# Mutating a helical minibinder against a YokE-like PH domain

The target was a YokE-like PH domain-containing protein from Thermoprotei, possibly just one domain of it.

Target sequence: MSIENYLMPGEEIQYKASNVEIGGSTYDLYVTNKRVVLFKARGLIFKRADLLAYRMSDIQNVTYREEGLVFKKGVLGIELAKARVEVKGKPDAIRGAYQVIMQFWGA

Starting binder, 81 residues: MEWIIRIIRQLRRQIRRNAREYYNTFQEFLAALEEGEESAEELEEKIDDLEDRRVQLISNLESAQEFRRKLIRERRRRHHQ

Here is the predicted structure of the unmutated complex.
Amino acid sequence: MSIENYLMPGEEIQYKASNVEIGGSTYDLYVTNKRVVLFKARGLIFKRADLLAYRMSDIQNVTYREEGLVFKKGVLGIELAKARVEVKGKPDAIRGAYQVIMQFWGA
Amino acid sequence: MEWIIRIIRQLRRQIRRNAREYYNTFQEFLAALEEGEESAEELEEKIDDLEDRRVQLISNLESAQEFRRKLIRERRRRHHQ
């Protein structure tokens, strides 16, 4: 299973951050020209894909912060109309995602 | 200094414990597949959860090791000033 099977027409991957975290679950984060996508291929025999996708046009604000002293984490905040999602991971990886999102979100 | 070493040691113990649990769960999963038991799907989900936990533990270990390296560098600078 790969993310390419779930891309929309004309959608191109611009950035990938591996092993990011939402609510204790681990995903790969992809930023495309159209969406922010969290993808996880699951299962050894009973294969499944978990996909969370947020269109750039649906995002109301994007934030970046760091937390922790010993276990420092970057935190990407994605604000939607009725929800807020936080994606956590290594600071450099999350900051890179934030920067790429900023390129496409405000366009 | 001693407190960060204890954290690293604890993380390594947790990683070893996770590896044992993964192996045991995987063996149960194979047995469930051979017997055609419906529990195979639940065991596969458990394996997925253990993999997620492993990623988290390894990330924490890397961060703690980096923090320890920073503490060692700061101690050396203080002794040379």

The binder laid two helices across the target's strands and two greasy loops, one bearing L44, I45 and F46, the other L69, V70 and F71. Nearby were the target's basic K40, R42, R48 and K90.

Nothing here was made or tested, so every structure and outcome is a prediction. Each step mutated the parent, meaning the best binder so far.

## N60Y and A64L

This pair was predicted to bind far worse. In the parent's second helix, N60 rested against target F71 and A64 grazed target V70 and F71. The variant had no reliable placement, so crowding by the larger side chains was only a guess.

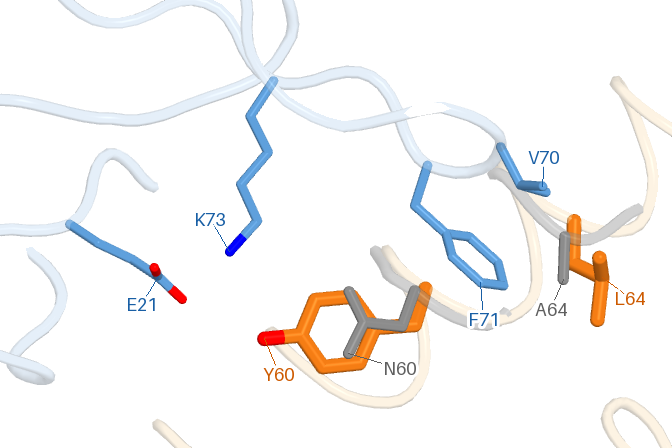
N60Y and A64L near target V70, F71 and K73, with old side chains gray, new ones orange and target residues blue. Throughout, dashed lines are the polar contacts of just the one model drawn; the text counts only contacts that most of the models share.

## A40N and A64L

The variant was expected to be a much weaker binder. A40, in the second helix, had brushed target F46, but the new complex was too uncertain to read. Recurring in both setbacks, A64L drew suspicion.

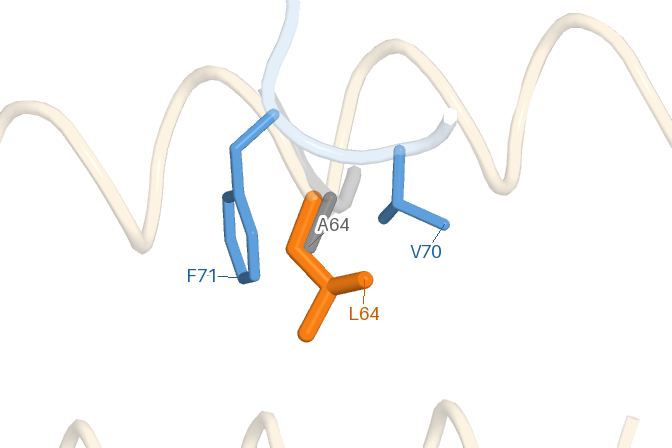
A64L beside target V70 and F71.

## E62D and A64R

Together these were expected to hurt. E62 had formed a salt bridge with target K90, which a shorter aspartate might struggle to reach, and arginine put bulk and charge beside the greasy loop. Again, no dependable complex emerged.

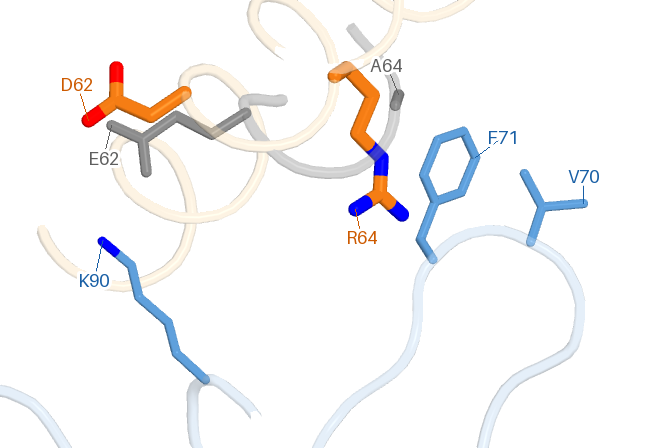
A64R and E62D with target V70, F71 and K90.

## A40M and V55I

This design was predicted to bind better and became the parent. M40 still only skimmed target F46, and I55, further along the helix, lay against target N19 as valine had. Extra nonpolar surface may have helped, though the contacts did not explain the gain.

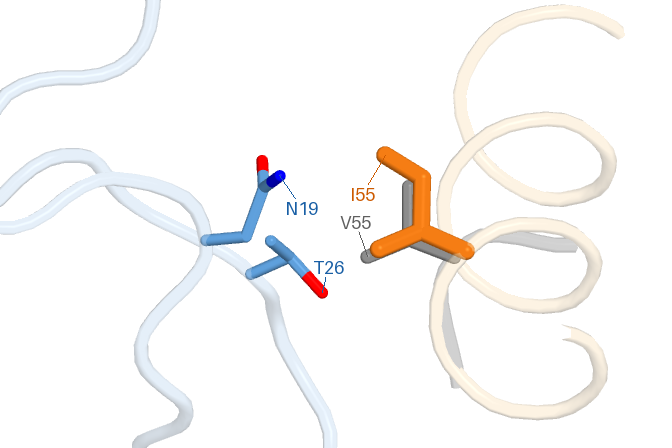
V55I near target N19 and T26.

## E37P and E44K

The result was expected to be a weaker binder. Position 37, in the connecting loop, had no lasting contact either way. Binder E44, however, had hydrogen-bonded to the backbone of target L44, I45 and F46, whereas lysine merely leaned on F46. A carboxylate can accept bonds from backbone NH groups and lysine cannot, making E44K the likelier cause.

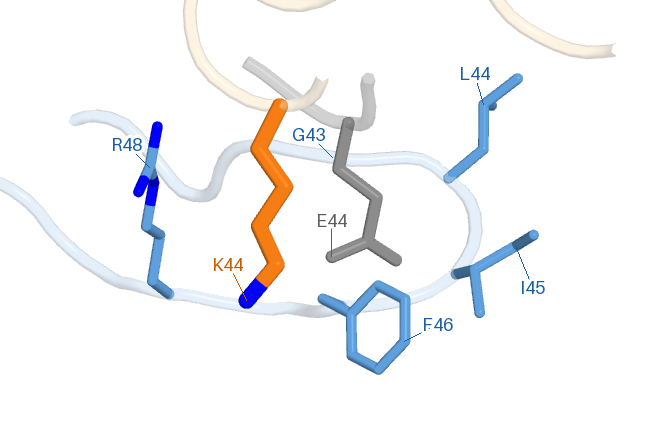
E44K at the target's G43–F46 loop and R48.

## R17E and D52E

Predicted binding was about the same, and the parent stayed. Position 17, in the first helix, held no steady contact. E52 kept aspartate's contact with target T26 but lost the salt bridge to target K40, which therefore looked dispensable.

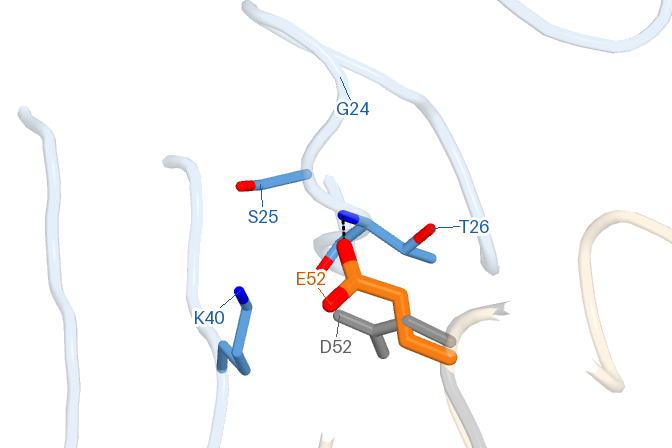
D52E near target S25, T26 and K40.

## E45Q and Q56I

These mutations were expected to help and were carried forward. Q45 gave up salt bridges to target R42 and R48. Where Q56 had made glancing contact, I56 settled against target E21, G24 and T26, plausibly covering their nonpolar atoms. Binder D52 and N60 gained hydrogen bonds to target T26 and K73, respectively, while binder E44 loosened from its loop.

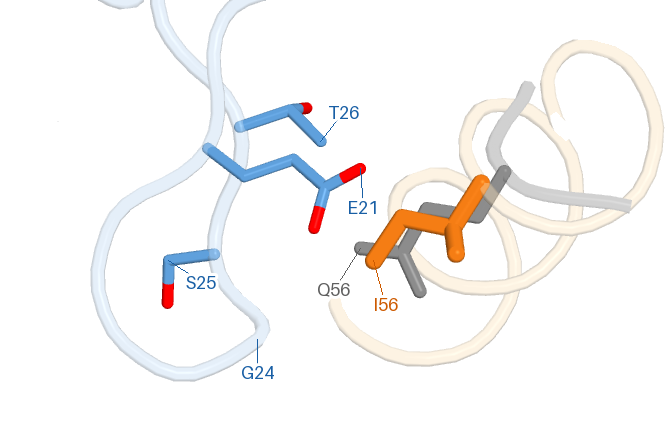
Q56I with target E21, G24, S25 and T26.

## F29R and F67A

The prediction was for far worse binding. F29, in the first helix, had covered target L44 and I45, while arginine met F46 instead. F67 had covered target L69 and V70, while alanine scarcely reached V70. Stripping an aromatic ring from each greasy patch probably explained the drop.

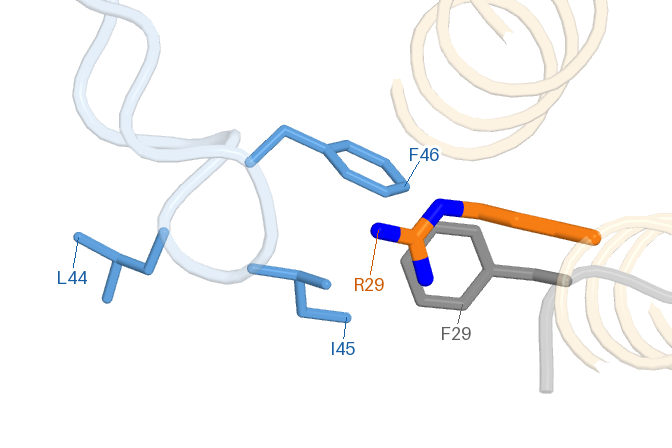
F29R beside target L44, I45 and F46.

## F29W and E44D

Little change in binding was expected, and neither was kept. W29 covered target L44 and I45 as phenylalanine had, suggesting room for a larger ring. The shorter D44 lost glutamate's salt bridge to target R48.

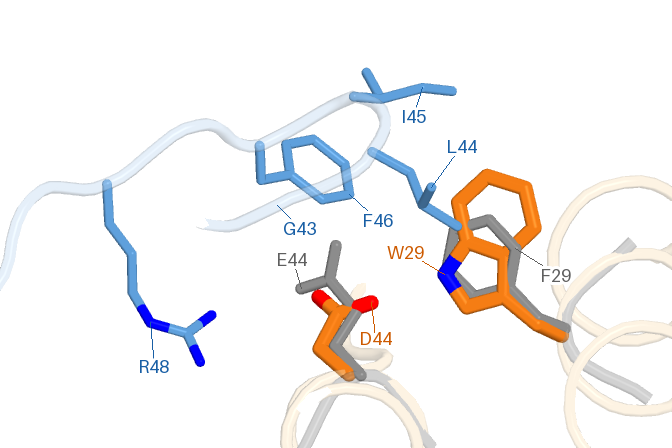
F29W and E44D at the target's G43–F46 loop and R48.

## I56M and A64G

This variant was expected to be a far weaker binder. M56 lost isoleucine's hold on target E21, G24 and T26, and the hydrogen bonds from binder D52 to target T26 and from N60 to target K73 disappeared. G64 grazed the loop as alanine had, but glycine may have destabilized the helix.

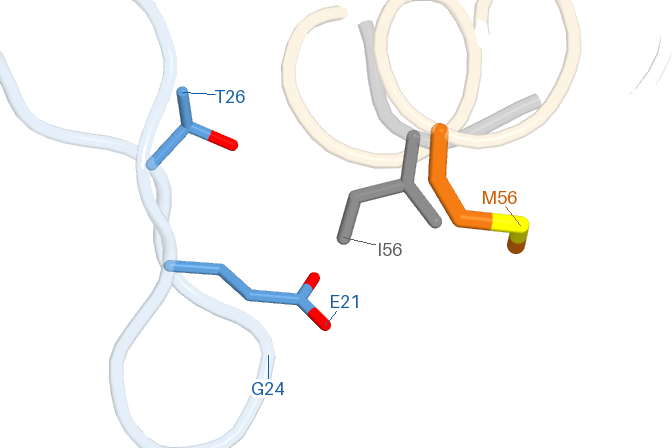
I56M near target E21, G24 and T26.

## E44W and N60V

The pair was predicted to bind much worse. It removed the groups that paired binder E44 with target R48 and binder N60 with target K73. No credible binding arrangement was found, leaving the blame undivided.

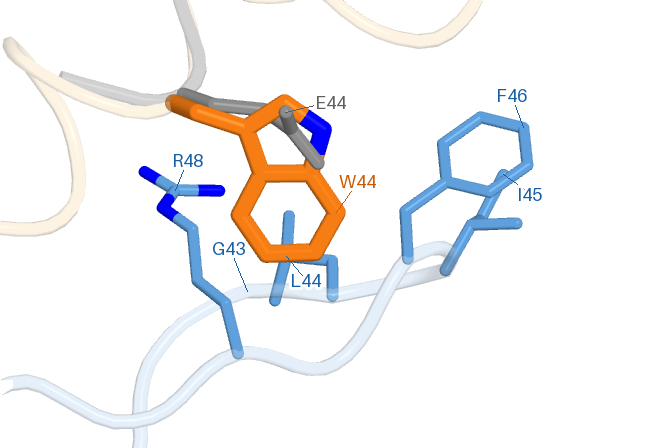
E44W laid onto the parent's pose, by the target's G43–F46 loop and R48.

## I56R and N60H

These were expected to hurt considerably. R56 traded isoleucine's broad contact for a hydrogen bond to the backbone of target G24, and binder D52 left target S25 and T26. H60 still met target F71 but no longer bonded to K73. Like methionine, long, flexible arginine seemed a poorer fit than compact isoleucine.

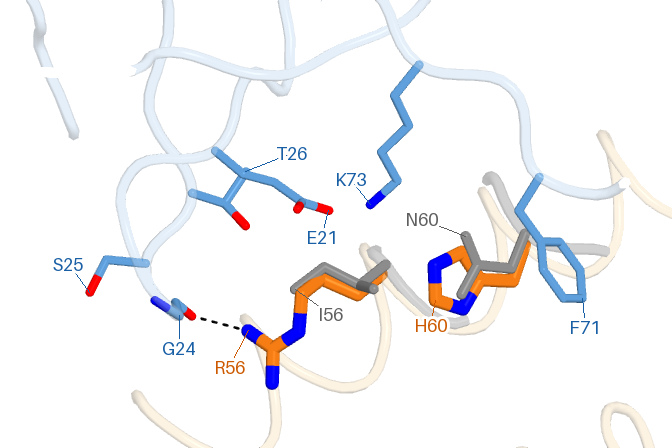
I56R and N60H with target E21, G24, T26, F71 and K73.

## I7V and S63E

Here the design was predicted to bind worse. Both positions, one on each helix, still touched target F71. The contacts offered no clear cause, though a charge beside that ring, or less nonpolar cover, could have been costly.

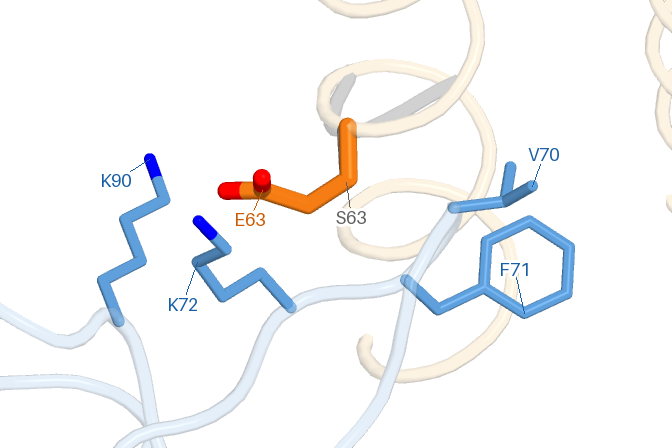
S63E near target V70, F71 and K72.

## L11A and K46R

This version was expected to be a stronger binder and replaced the parent. Binder position 46 stayed clear of the target. A11, in the first helix, lost leucine's contact with target F71, but binder I4 now reached target V70 and A64 closed against F71. Trimming leucine perhaps let the loop seat differently.

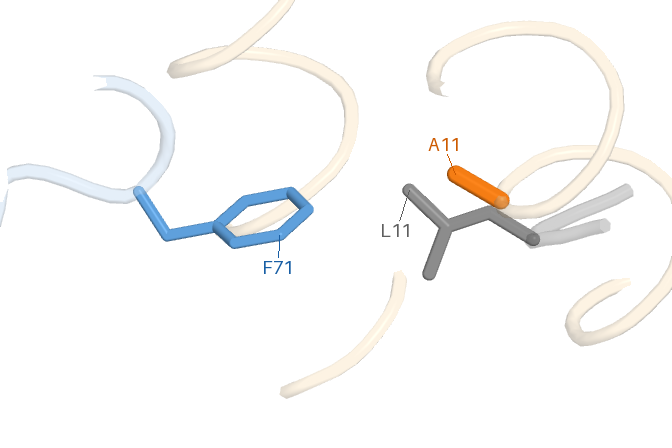
L11A beside target F71.

## F26Y and Q45Y

The two tyrosines were predicted to bind better and were kept. Binder Y26 retained phenylalanine's contact with target L44. Q45 had hardly reached the target's arginines, whereas Y45 lay against R48, possibly benefiting from the attraction between a ring and a cation. Binder M40 also gained contact with target F46, while the salt bridges from binder D48 to target R42 and D52 to target K40 were lost.

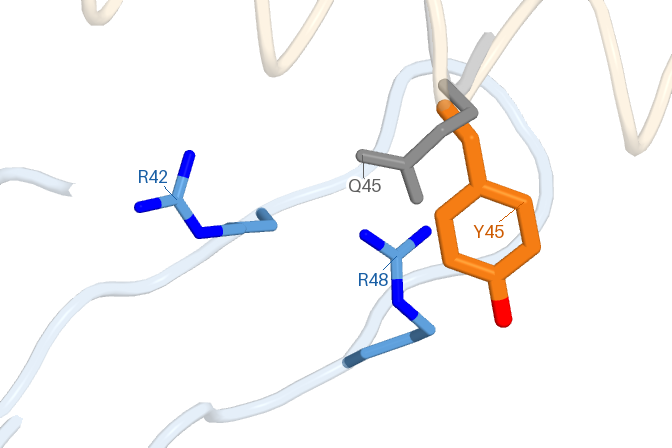
Q45Y near target R42 and R48.

## E44D and I47L

This combination was expected to hurt. D44 kept the parent's hydrogen bonds to the target's L44–F46 backbone but lost the salt bridge to R48. Binder L47 drew away from target L44, which isoleucine had covered. Since E44D had been tolerated earlier, leucine's different branching was the likelier problem.

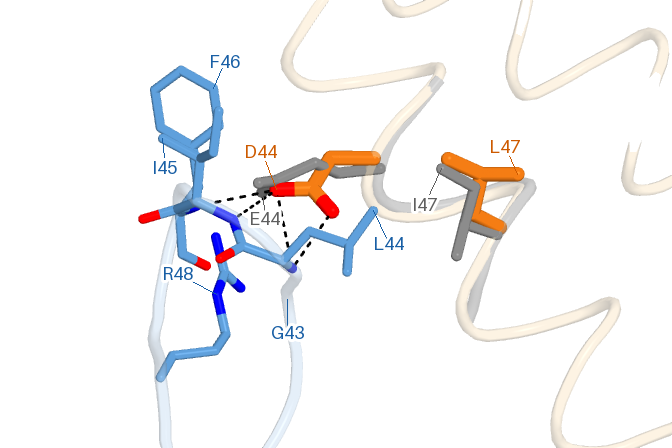
E44D and I47L at the target's G43–F46 loop and R48.

## D48E and I55Y

A weaker binder was expected from this pair. Binder E48 kept aspartate's contacts with target R42 and R48 and added a backbone hydrogen bond to target G43. Y55 retained target N19 but lost T26, and binder D52 lost its bond to the T26 backbone. Tyrosine may have been too bulky for that strand surface.

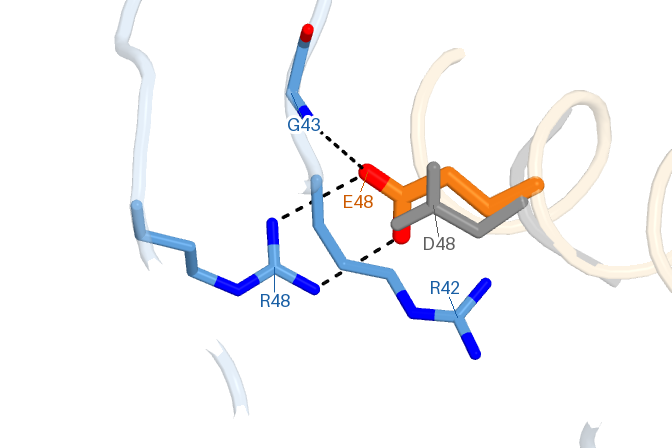
D48E with target R42, G43 and R48.

## F29L and E44D

Binding was predicted to be roughly unchanged, so the parent remained. L29 held target I45 but not L44, while D44 preserved the backbone hydrogen bonds without the salt bridge to target R48. Position 29 apparently needed nonpolar bulk more than a ring.

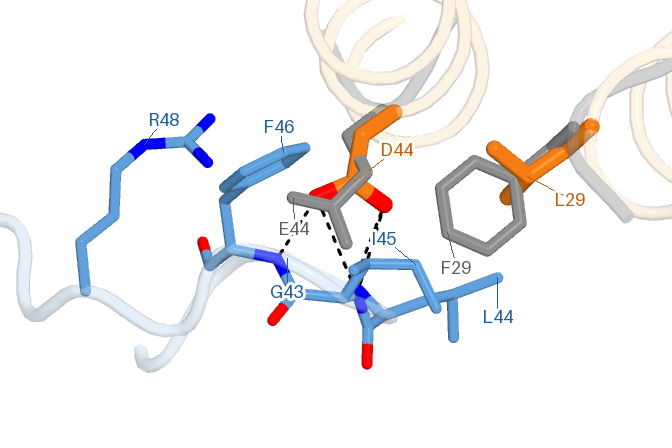
E44D and F29L at the target's G43–F46 loop and R48.

## E44D and S59L

These were expected neither to help nor to hurt, and were set aside. D44 again bonded to the loop backbone. L59, in the second helix, pressed against target K90, which serine had only brushed, but added contact brought no net gain.

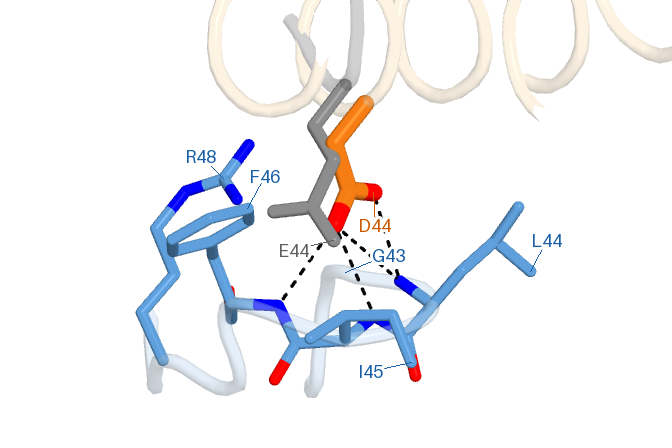
E44D by the target's G43–F46 loop and R48.

## The best design

The design from the F26Y and Q45Y step was the best overall, predicted to bind far better than the start, with a confidently modelled interface. Its net mutations were L11A, F26Y, A40M, E45Y, K46R, V55I and Q56I.

Final sequence: MEWIIRIIRQARRQIRRNAREYYNTYQEFLAALEEGEESMEELEYRIDDLEDRRIILISNLESAQEFRRKLIRERRRRHHQ

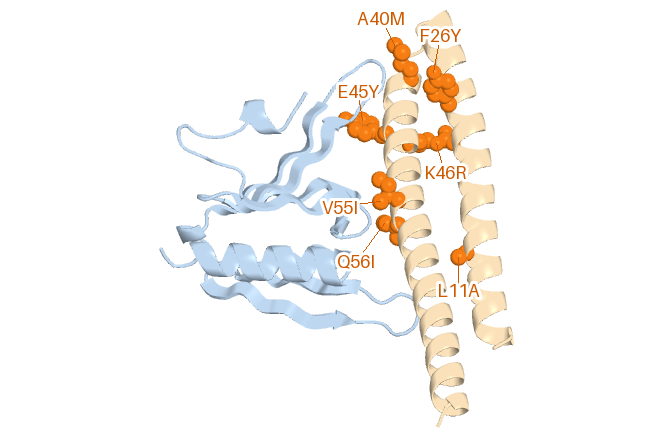
The final complex, with the target pale blue, the binder pale orange and side chains differing from the start as orange spheres.

## What this target wants

The predictions favored nonpolar cover for both target loops. Binder Y26, F29, L33, M40 and I47 surrounded target L44–F46, with tryptophan or leucine also tolerated at 29. Binder W3, I4, I7 and F67 covered target L69–F71, alongside the smaller N60, S63 and A64.

Between the loops, the models preferred isoleucine at binder positions 55 and 56 over the target's N19–T26 stretch, with D52 hydrogen-bonding to T26. They favored an acid at binder position 44 for the loop backbone, and Y45 and D48 beside target R48. Several salt bridges appeared expendable.

Mutations came in pairs, so individual effects remained inferences. Still, the predictions argued against replacing N60 or A64, putting lysine or tryptophan at 44, using long side chains at 56, swapping I47 for leucine, and trading the loops' nonpolar partners for charged ones or shrinking F67.